# Design review of a minibinder against a bacterial YCII-related domain-containing protein

Target, the YCII-related domain-containing protein: MKYMLLMCRDEQAWDRLSVTERQQIYGESMKLAQELTSRGQYLSGSPLHPSSSATSVRVRDGKRLVTDGPFAETREQLGGDMLSDVRDLDEAIAIAARVPLARTSTVEVRPLREGPPT

Starting design, a 93-residue minibinder: SLGDAAILKKLLQILRDVMKKAQEVKAELEKEKAENPEKAEDYDTLIKNLQLAYDMLQKLVDEVKADPANAVKQSDNIANFAKLIYQHLMMLQ

Here is the predicted structure of the unmutated complex.
């Protein structure tokens, strides 16, 4: 079963970390991703630039509206995703709890909709 | 099969290319460390992470060679992990 782990980072808390603390978090994240890859459970991951680099696009009355910044101004902002293939939701939650971000921010676990078989 | 051999060859090349990049970035950080001794601890932390990334990629190379059939089955996943490592290396430059 495929689950997307949405990395919702508190960017202000992240910015207060030292270089050493950030590098320790990167090391933990790489080690986790490597373990999942060896088990066939890591499918992909897409780290994102901070929400300050976001552009929001809407279409209203046939007009394109483009604004700087994220869609919503929230404490935690989408900072990346990880797509995983695991046994069930309990396993997805166990993996999400091992993501270092989960200690200071939120990892949202969302099941993927299955497409038609080909 | 011939398709499998092509997949394995491309996969090993991707892993080795990222390993080469990791060593290049490590060498650059070692030079910067020598030029900036007051920041040596920060550079050591970065260099340690690069060595970890290199070792992880080497382990994957060894696993691909040890079980080629599984490596073909997991080739997209392994390539995506290598891409993740590469993205982290580019952040250090």
């Amino acid at each position: 079963m495929k689950y997307m782990l949405l990395m919702c980072r508190d960017e202000q808390a992240w910015d207060r970390l030292s270089v050493t603390e950030r590098q320790q978090i990167y090391g933990e994240s790489m080690k986790l991703a490597q373990e999942l890859t060896s088990r066939g459970q890591y499918l992909s991951g897409s780290p994102l630039h901070p929400s300050s680099s976001a552009t929001s696009v809407r279409v209203r009355d046939g007009k394109r509206l483009v604004t700087d910044g994220p869609f919503a101004e929230t404490r935690e902002q989408l900072g990346g995703d990880m797509l995983s293939d695991v046994r069930d939701l309990d396993e997805a939650i166990a993996i999400a709890a091992r993501v270092p971000l989960a200690r200071t921010s939120t990892v949202e676990v969302r099941p993927l909709r299955e497409g038609p078989p080909t | 099969s011939l398709g499998d051999a092509a997949i394995l060859k491309k996969l090993l090349q991707i892993l080795r290319d990222v390993m080469k990049k990791a060593q290049e970035v490590k060498a650059e950080l070692e030079k910067e460390k020598a030029e900036n001794p007051e920041k040596a601890e920060d550079y050591d932390t970065l260099i340690k992470n690069l060595q970890l990334a290199y070792d992880m990629l080497q382990k994957l190379v060894d696993e691909v060679k040890a079980d080629p059939a599984n490596a073909v089955k997991q080739s997209d996943n392994i390539a995506n992990f290598a891409k993740l490592i590469y993205q982290h290396l580019m952040m250090l430059q």

The site combined a target helix, running through T20, Q23, M30, Q34 and T37, with the neighbouring loop residue Y42 and a strand from L43 to P47. Binder helix 2 lay along the target helix, while binder helix 3 reached both that helix and the strand. All structures and outcomes here were computed, with a prediction rather than an assay deciding each comparison. Each round was built on, and compared with, the best design up to that point, called the working design.

## 1. N80W

Under N80W, the predicted affinity moved sharply downward. N80, on binder helix 3, had hydrogen-bonded to the backbone of target L43 and rested against S44. The tryptophan variant could not be placed reliably on the target. Its large ring probably could neither fit beside the strand nor reproduce the small amide's bond.

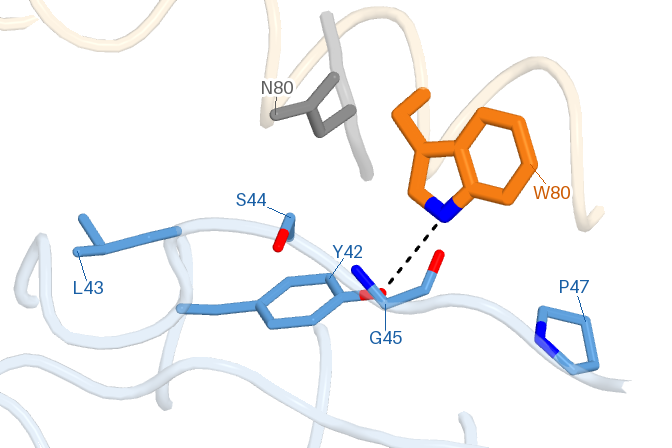
N80W, with the old side chain in gray, the new one in orange, and target Y42, L43, S44, G45 and P47 in blue. Here and below, any dashes link polar atoms that lie close in one sampled model; a bond that most other predictions lack is treated as absent in the text.

## 2. M56Q

Once M56Q was introduced, the computed verdict for binding was severe impairment. M56, on binder helix 2, had lain across target M30, K31 and Q34, and no dependable complex emerged with glutamine. The two side chains are similar in length, so the likely problem was a polar amide set against methionine and the nonpolar stems of its neighbours.

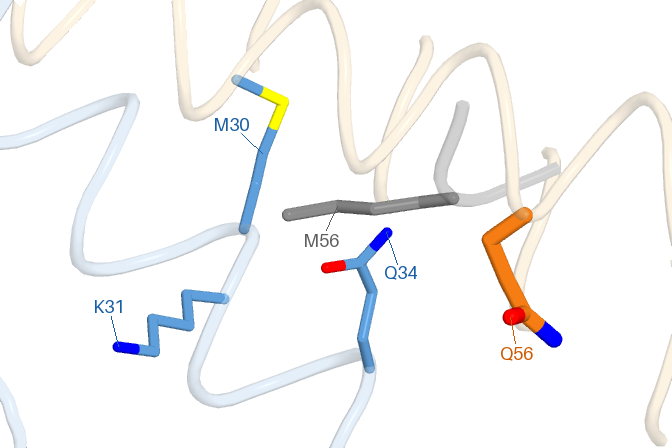
M56Q beside target M30, K31 and Q34.

## 3. L92Y

When introduced into the binder, L92Y had little effect on predicted binding. L92, near the end of helix 3, had only grazed target Q23, whereas tyrosine leaned on it and formed a hydrogen bond. A bond at the rim may gain little over the bonds to water it displaces. The starting sequence remained the working design.

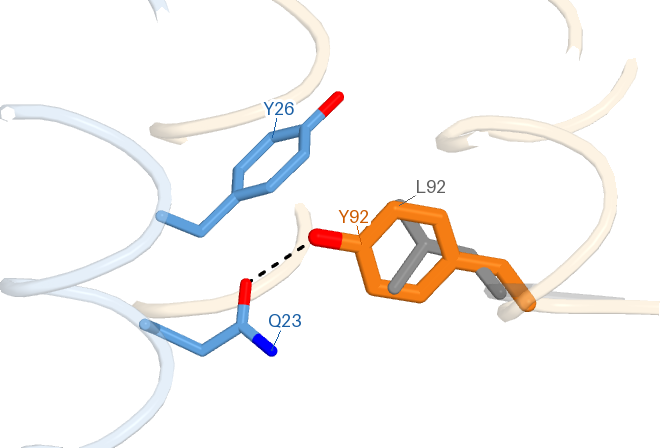
L92Y near target Q23 and Y26.

## 4. F81W

After F81W, the expected affinity was far lower. F81, on binder helix 3, had sat among target A33, Q34, T37 and Y42, between the helix and the following loop. Tryptophan left the binder without a credible placement. Since the residue stayed aromatic, the recess was probably too confined for the larger ring system.

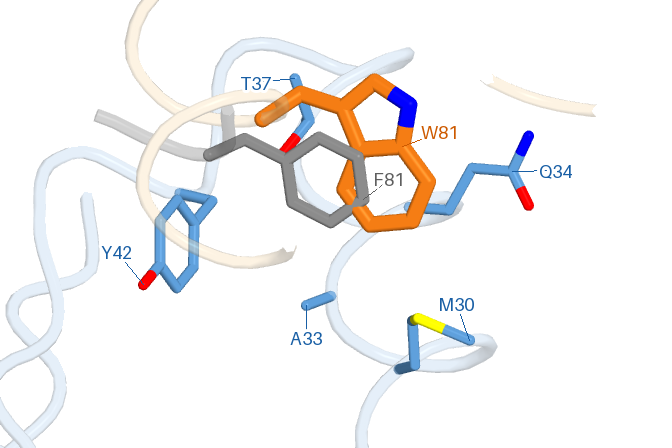
F81W among target M30, A33, Q34, T37 and Y42.

## 5. L60T

The status of L60T was a large improvement in predicted affinity over the working design. L60, on binder helix 2, had scarcely reached target T37, while threonine hydrogen-bonded to target Q34. Along the same helix, binder L52 and A53 gained contact with target M30, and binder K59 with Q34. Binder M56 lost its contact with M30, as did binder N77 with target Y42.

A short hydroxyl-bearing side chain plausibly gave the Q34 amide a partner while letting the helices settle together. T60 was carried forward.

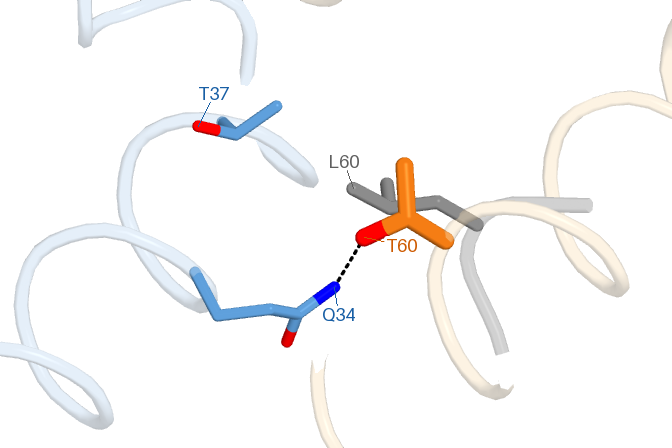
L60T beside target Q34 and T37.

## 6. M56L

With M56L, the binder was predicted to hold the target more tightly. In the working design, binder M56 had touched only target K31 and Q34; leucine kept those contacts and recovered M30. Read alongside M56Q, this suggested a preference for a nonpolar side chain, with the branched, less flexible leucine fitting better than methionine. L56 joined T60 in the working design.

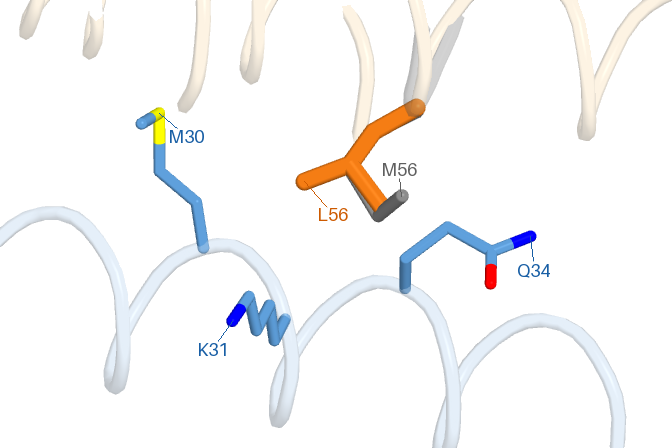
M56L against target M30, K31 and Q34.

## 7. D42N

Under D42N, the modelled affinity hardly moved. Both side chains, early in binder helix 2, touched target V19, so the charge seemed unimportant there. Binder T45 gained packing and a hydrogen bond with target T20 to no evident benefit, and the replacement was not kept.

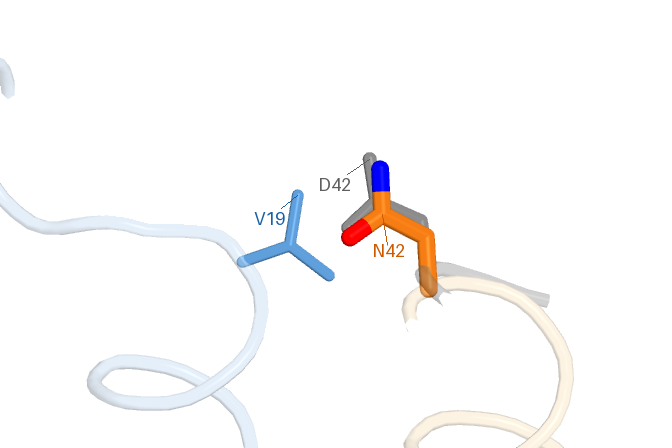
D42N next to target V19.

## 8. A53I/I78K/M91L

Once A53I/I78K/M91L was introduced, the verdict for predicted binding was essentially no change. On binder helix 2, I53 lost alanine's contact with target M30. On helix 3, K78 engaged target T37 more fully than isoleucine had, while L91 only brushed target Y26, where methionine had packed.

Binder T45 and L84 gained contact with target T20 and M30, respectively. Binder N49 lost its bond to the target Q23 backbone, and binder L52 left M30. Gains and losses may have cancelled, or each may have been small. None of the replacements was retained.

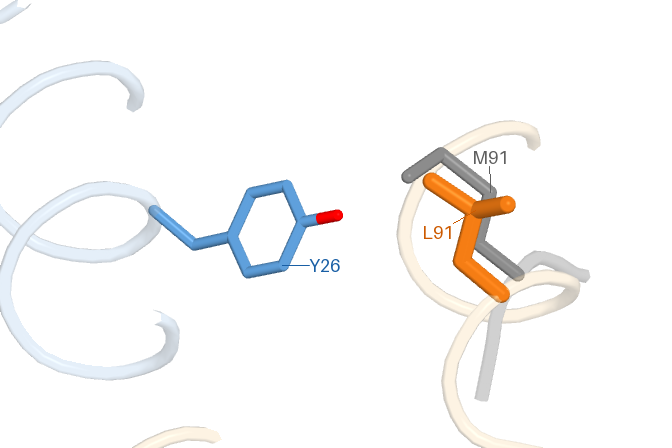
M91L beside target Y26.

## 9. T45A

When introduced alone, T45A left computed binding about the same. Alanine, on binder helix 2, kept threonine's contact with target Q23 and added T20. The hydroxyl therefore appeared dispensable at this end of the site. The working design kept T45.

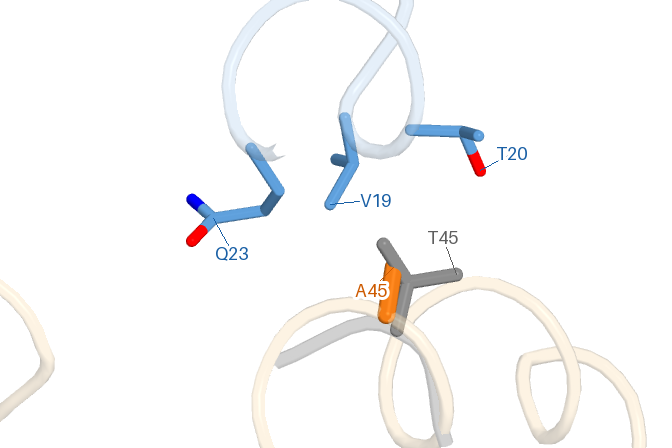
T45A near target V19, T20 and Q23.

## 10. I78M

After I78M, the predicted affinity was much as before. The longer, flexible methionine on binder helix 3 settled against target T37, which isoleucine had only skimmed, and binder T45 gained contact with target T20. Merely reaching T37 was apparently not enough, and I78 stayed.

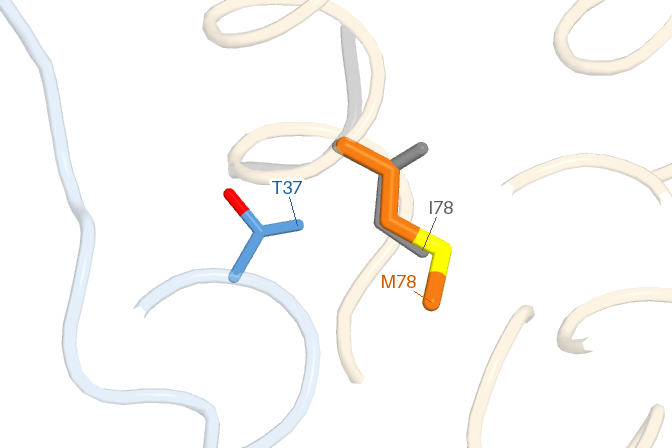
I78M next to target T37.

## 11. A53M/L56P/H88E

The status of A53M/L56P/H88E was greatly diminished predicted affinity. Binder M53 touched target Y26 as well as M30, and binder P56 kept target M30 and Q34 but lost K31. E88, on helix 3, met target Y26 and M30 as histidine had. Binder L84 and L92 gained target M30 and Q23, respectively, but early helix 2 loosened: D42 left target V19, T45 left target Q23, and N49 lost its bond to the Q23 backbone.

Proline, which lacks a backbone NH, may have distorted helix 2, and glutamate put a charge against a largely nonpolar patch. The round could not separate these effects from that of A53M, and the set was dropped.

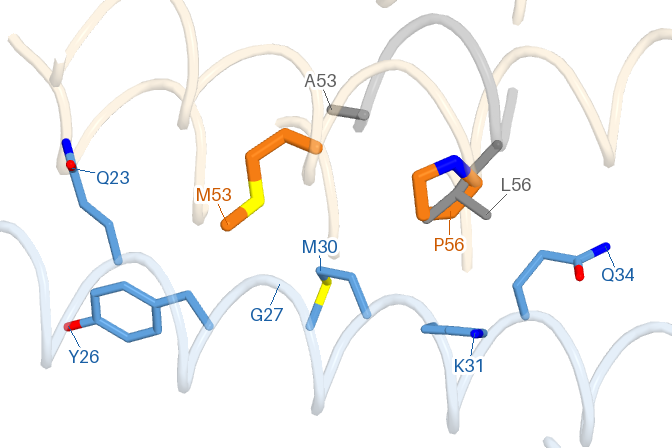
L56P and A53M facing target Q23, Y26, G27, M30, K31 and Q34.

## 12. F81S

With F81S, the binder was expected to bind less tightly. Serine hydrogen-bonded to target T37 and still touched Y42, but gave up the ring's contacts with A33 and Q34. Binder T60 lost its bond to Q34 and binder D42 left target V19, although binder T45 and I78 gained target T20 and T37, respectively.

The new bond apparently did not pay for an underfilled recess. With both a larger and a smaller residue faring worse, phenylalanine looked well matched in size, and it stayed.

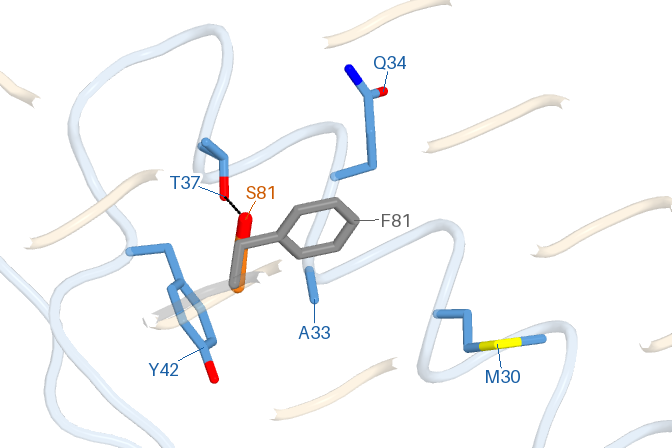
F81S among target M30, A33, Q34, T37 and Y42.

## 13. N49K/L56H/L84I

Under N49K/L56H/L84I, the computed affinity fell steeply, and no trustworthy arrangement of the complex remained. Binder N49 had hydrogen-bonded to the backbone and side chain of target Q23. Binder L56 had covered target M30, K31 and Q34, and L84, on helix 3, had rested on target Y42 and P47.

Lysine cannot both donate and accept hydrogen bonds as an amide does, histidine is more polar than leucine, and isoleucine branches closer to the backbone. Any of these could have contributed, and none was carried forward.

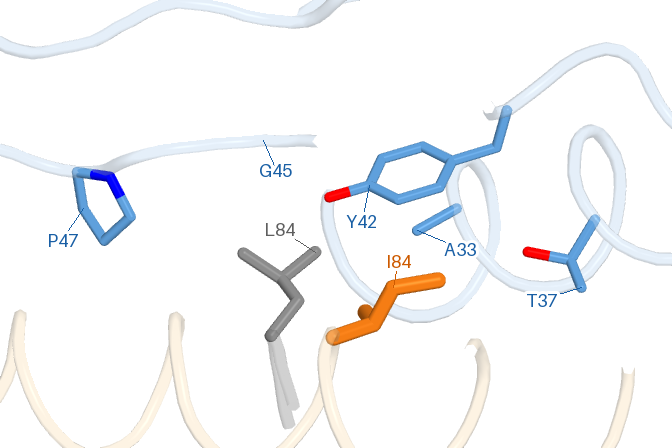
L84I near target A33, T37, Y42, G45 and P47.

## 14. E38D

Once E38D was introduced, the modelled verdict for binding was no real change. Neither side chain in this binder loop made lasting contact with the target, consistent with a shorter acid making little difference. E38 was retained.

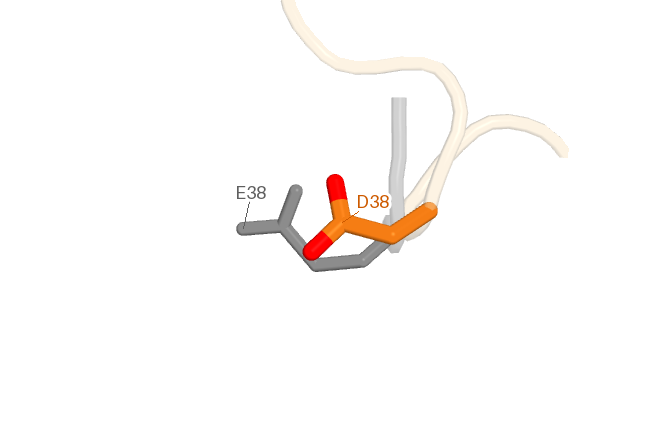
E38D, with no target residue close enough to be drawn.

## 15. N80Y

When introduced into the working design, N80Y severely impaired predicted binding. Tyrosine still touched target S44 but lost the hydrogen bond to the L43 backbone, and binder L84 came away from target Y42 and P47. As with N80W, an aromatic ring seemed unable to stand in for the amide, and it may have pushed helix 3 off the strand. N80 stayed.

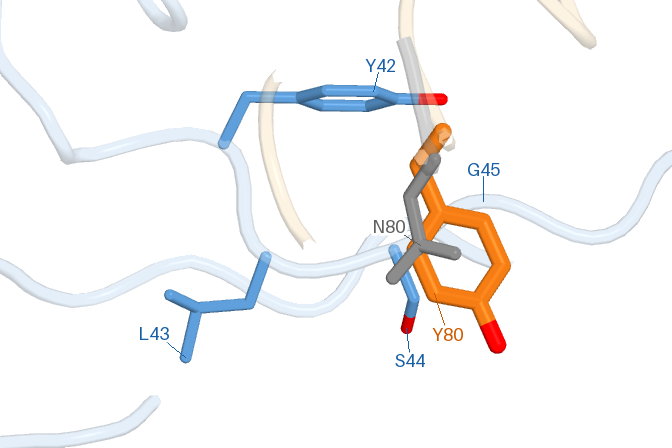
N80Y beside target Y42, L43, S44 and G45.

## 16. D42Y

After D42Y, the expected affinity was about the same. Tyrosine at binder position 42 touched target V19, just as aspartate and asparagine had. Such indifference to size and charge suggested an exposed edge position, and the replacement was not adopted.

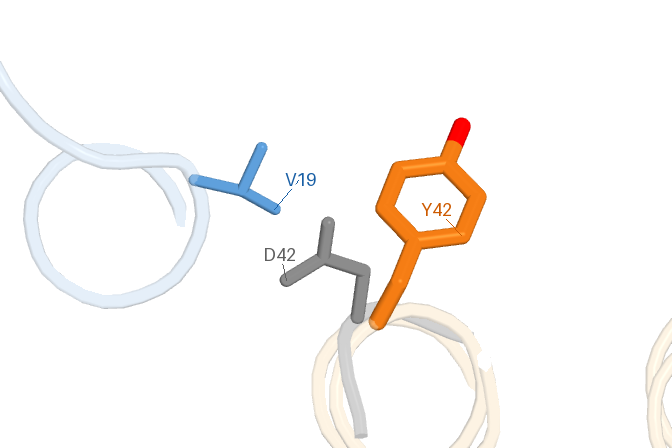
D42Y next to target V19.

## 17. T45A/L50A/I78Y

The status of T45A/L50A/I78Y was improved predicted affinity over the working design. On binder helix 2, A45 touched target T20 as well as Q23, position 50 had no stable target contact before or after, and A53 lost contact with target M30. On helix 3, Y78 lay against target T37, which isoleucine had hardly reached.

T45A alone had been neutral, as had reaching T37 with methionine, so the contacts did not readily explain the gain. The broad tyrosine ring, altered packing within the binder from L50A, or the combination could have been responsible. All three replacements were carried forward.

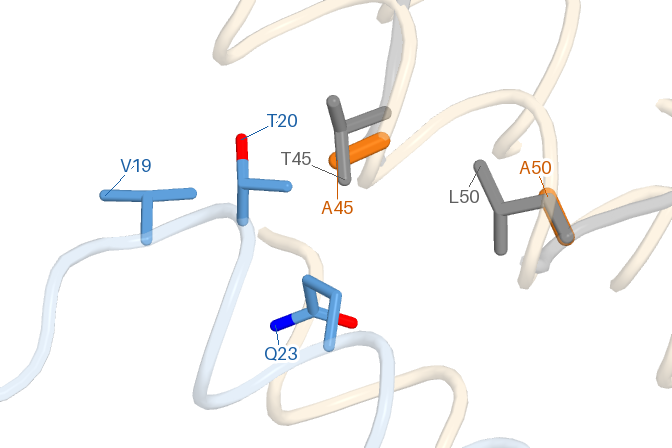
T45A and L50A, with target V19, T20 and Q23.

## 18. A45L/L52F/H88F

With A45L/L52F/H88F, the binder was predicted to bind about as tightly. Binder L45 added target V19 to T20 and Q23, binder F52 kept target G27 and K31 but lost M30, and binder F88 added target S29 to Y26 and M30. Binder A53 regained M30, while binder L46, N49 and L56 lost packing against target V19, Q23 and K31, respectively. The bulkier side chains seemed to redistribute contact without improving it, and they were not kept.

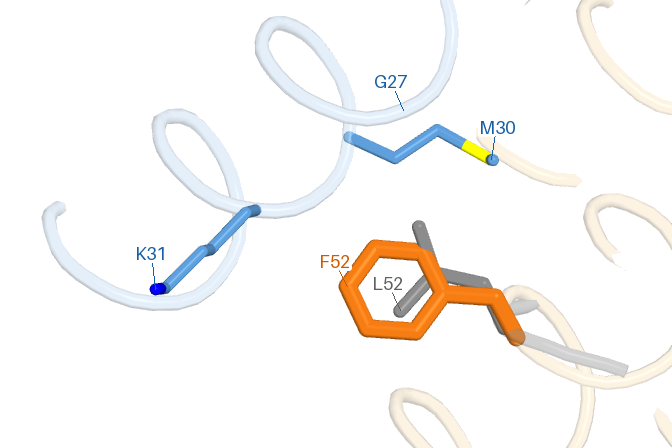
L52F against target G27, M30 and K31.

## The final design and what the target favored

The best design overall came from round 17: SLGDAAILKKLLQILRDVMKKAQEVKAELEKEKAENPEKAEDYDALIKNAQLAYDLLQKTVDEVKADPANAVKQSDNYANFAKLIYQHLMMLQ

It carried T45A/L50A/M56L/L60T/I78Y, ranked far above the start in predicted binding, and had a confidently modelled interface.

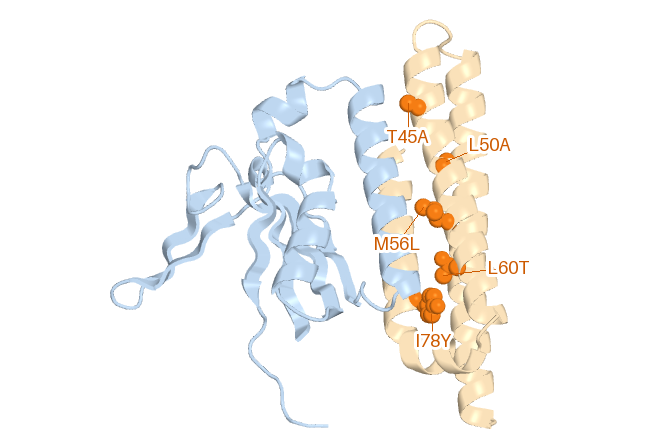
The whole final complex, with the target in pale blue, the binder in pale orange, and the side chains that differ from the start as orange spheres.

On binder helix 2, the predictions favored a nonpolar residue at 56, leucine being the best tried, against target M30, K31 and Q34, and a small polar threonine at 60, bonded to Q34. Binder N49 bonded to target Q23 and binder E63 to target Q34 and S38, though neither was tested alone.

On helix 3, they favored a compact asparagine at 80 for the target L43 backbone, and phenylalanine at 81 for the recess by target A33, T37 and Y42. Binder L84, I85 and H88 extended the packing over target P47, M30 and Y26. Tyrosine at 78 was supported only in company with alanines at 45 and 50.

The predictions disfavored large aromatics at binder position 80, tryptophan or serine at 81, and glutamine at 56, along with combinations that put proline or histidine there. Binder positions 38, 42 and 92 tolerated the replacements tried but offered no gain. Overall, the predictions favored close-fitting side chains around target M30, Q34 and L43 over extra contacts at the rim.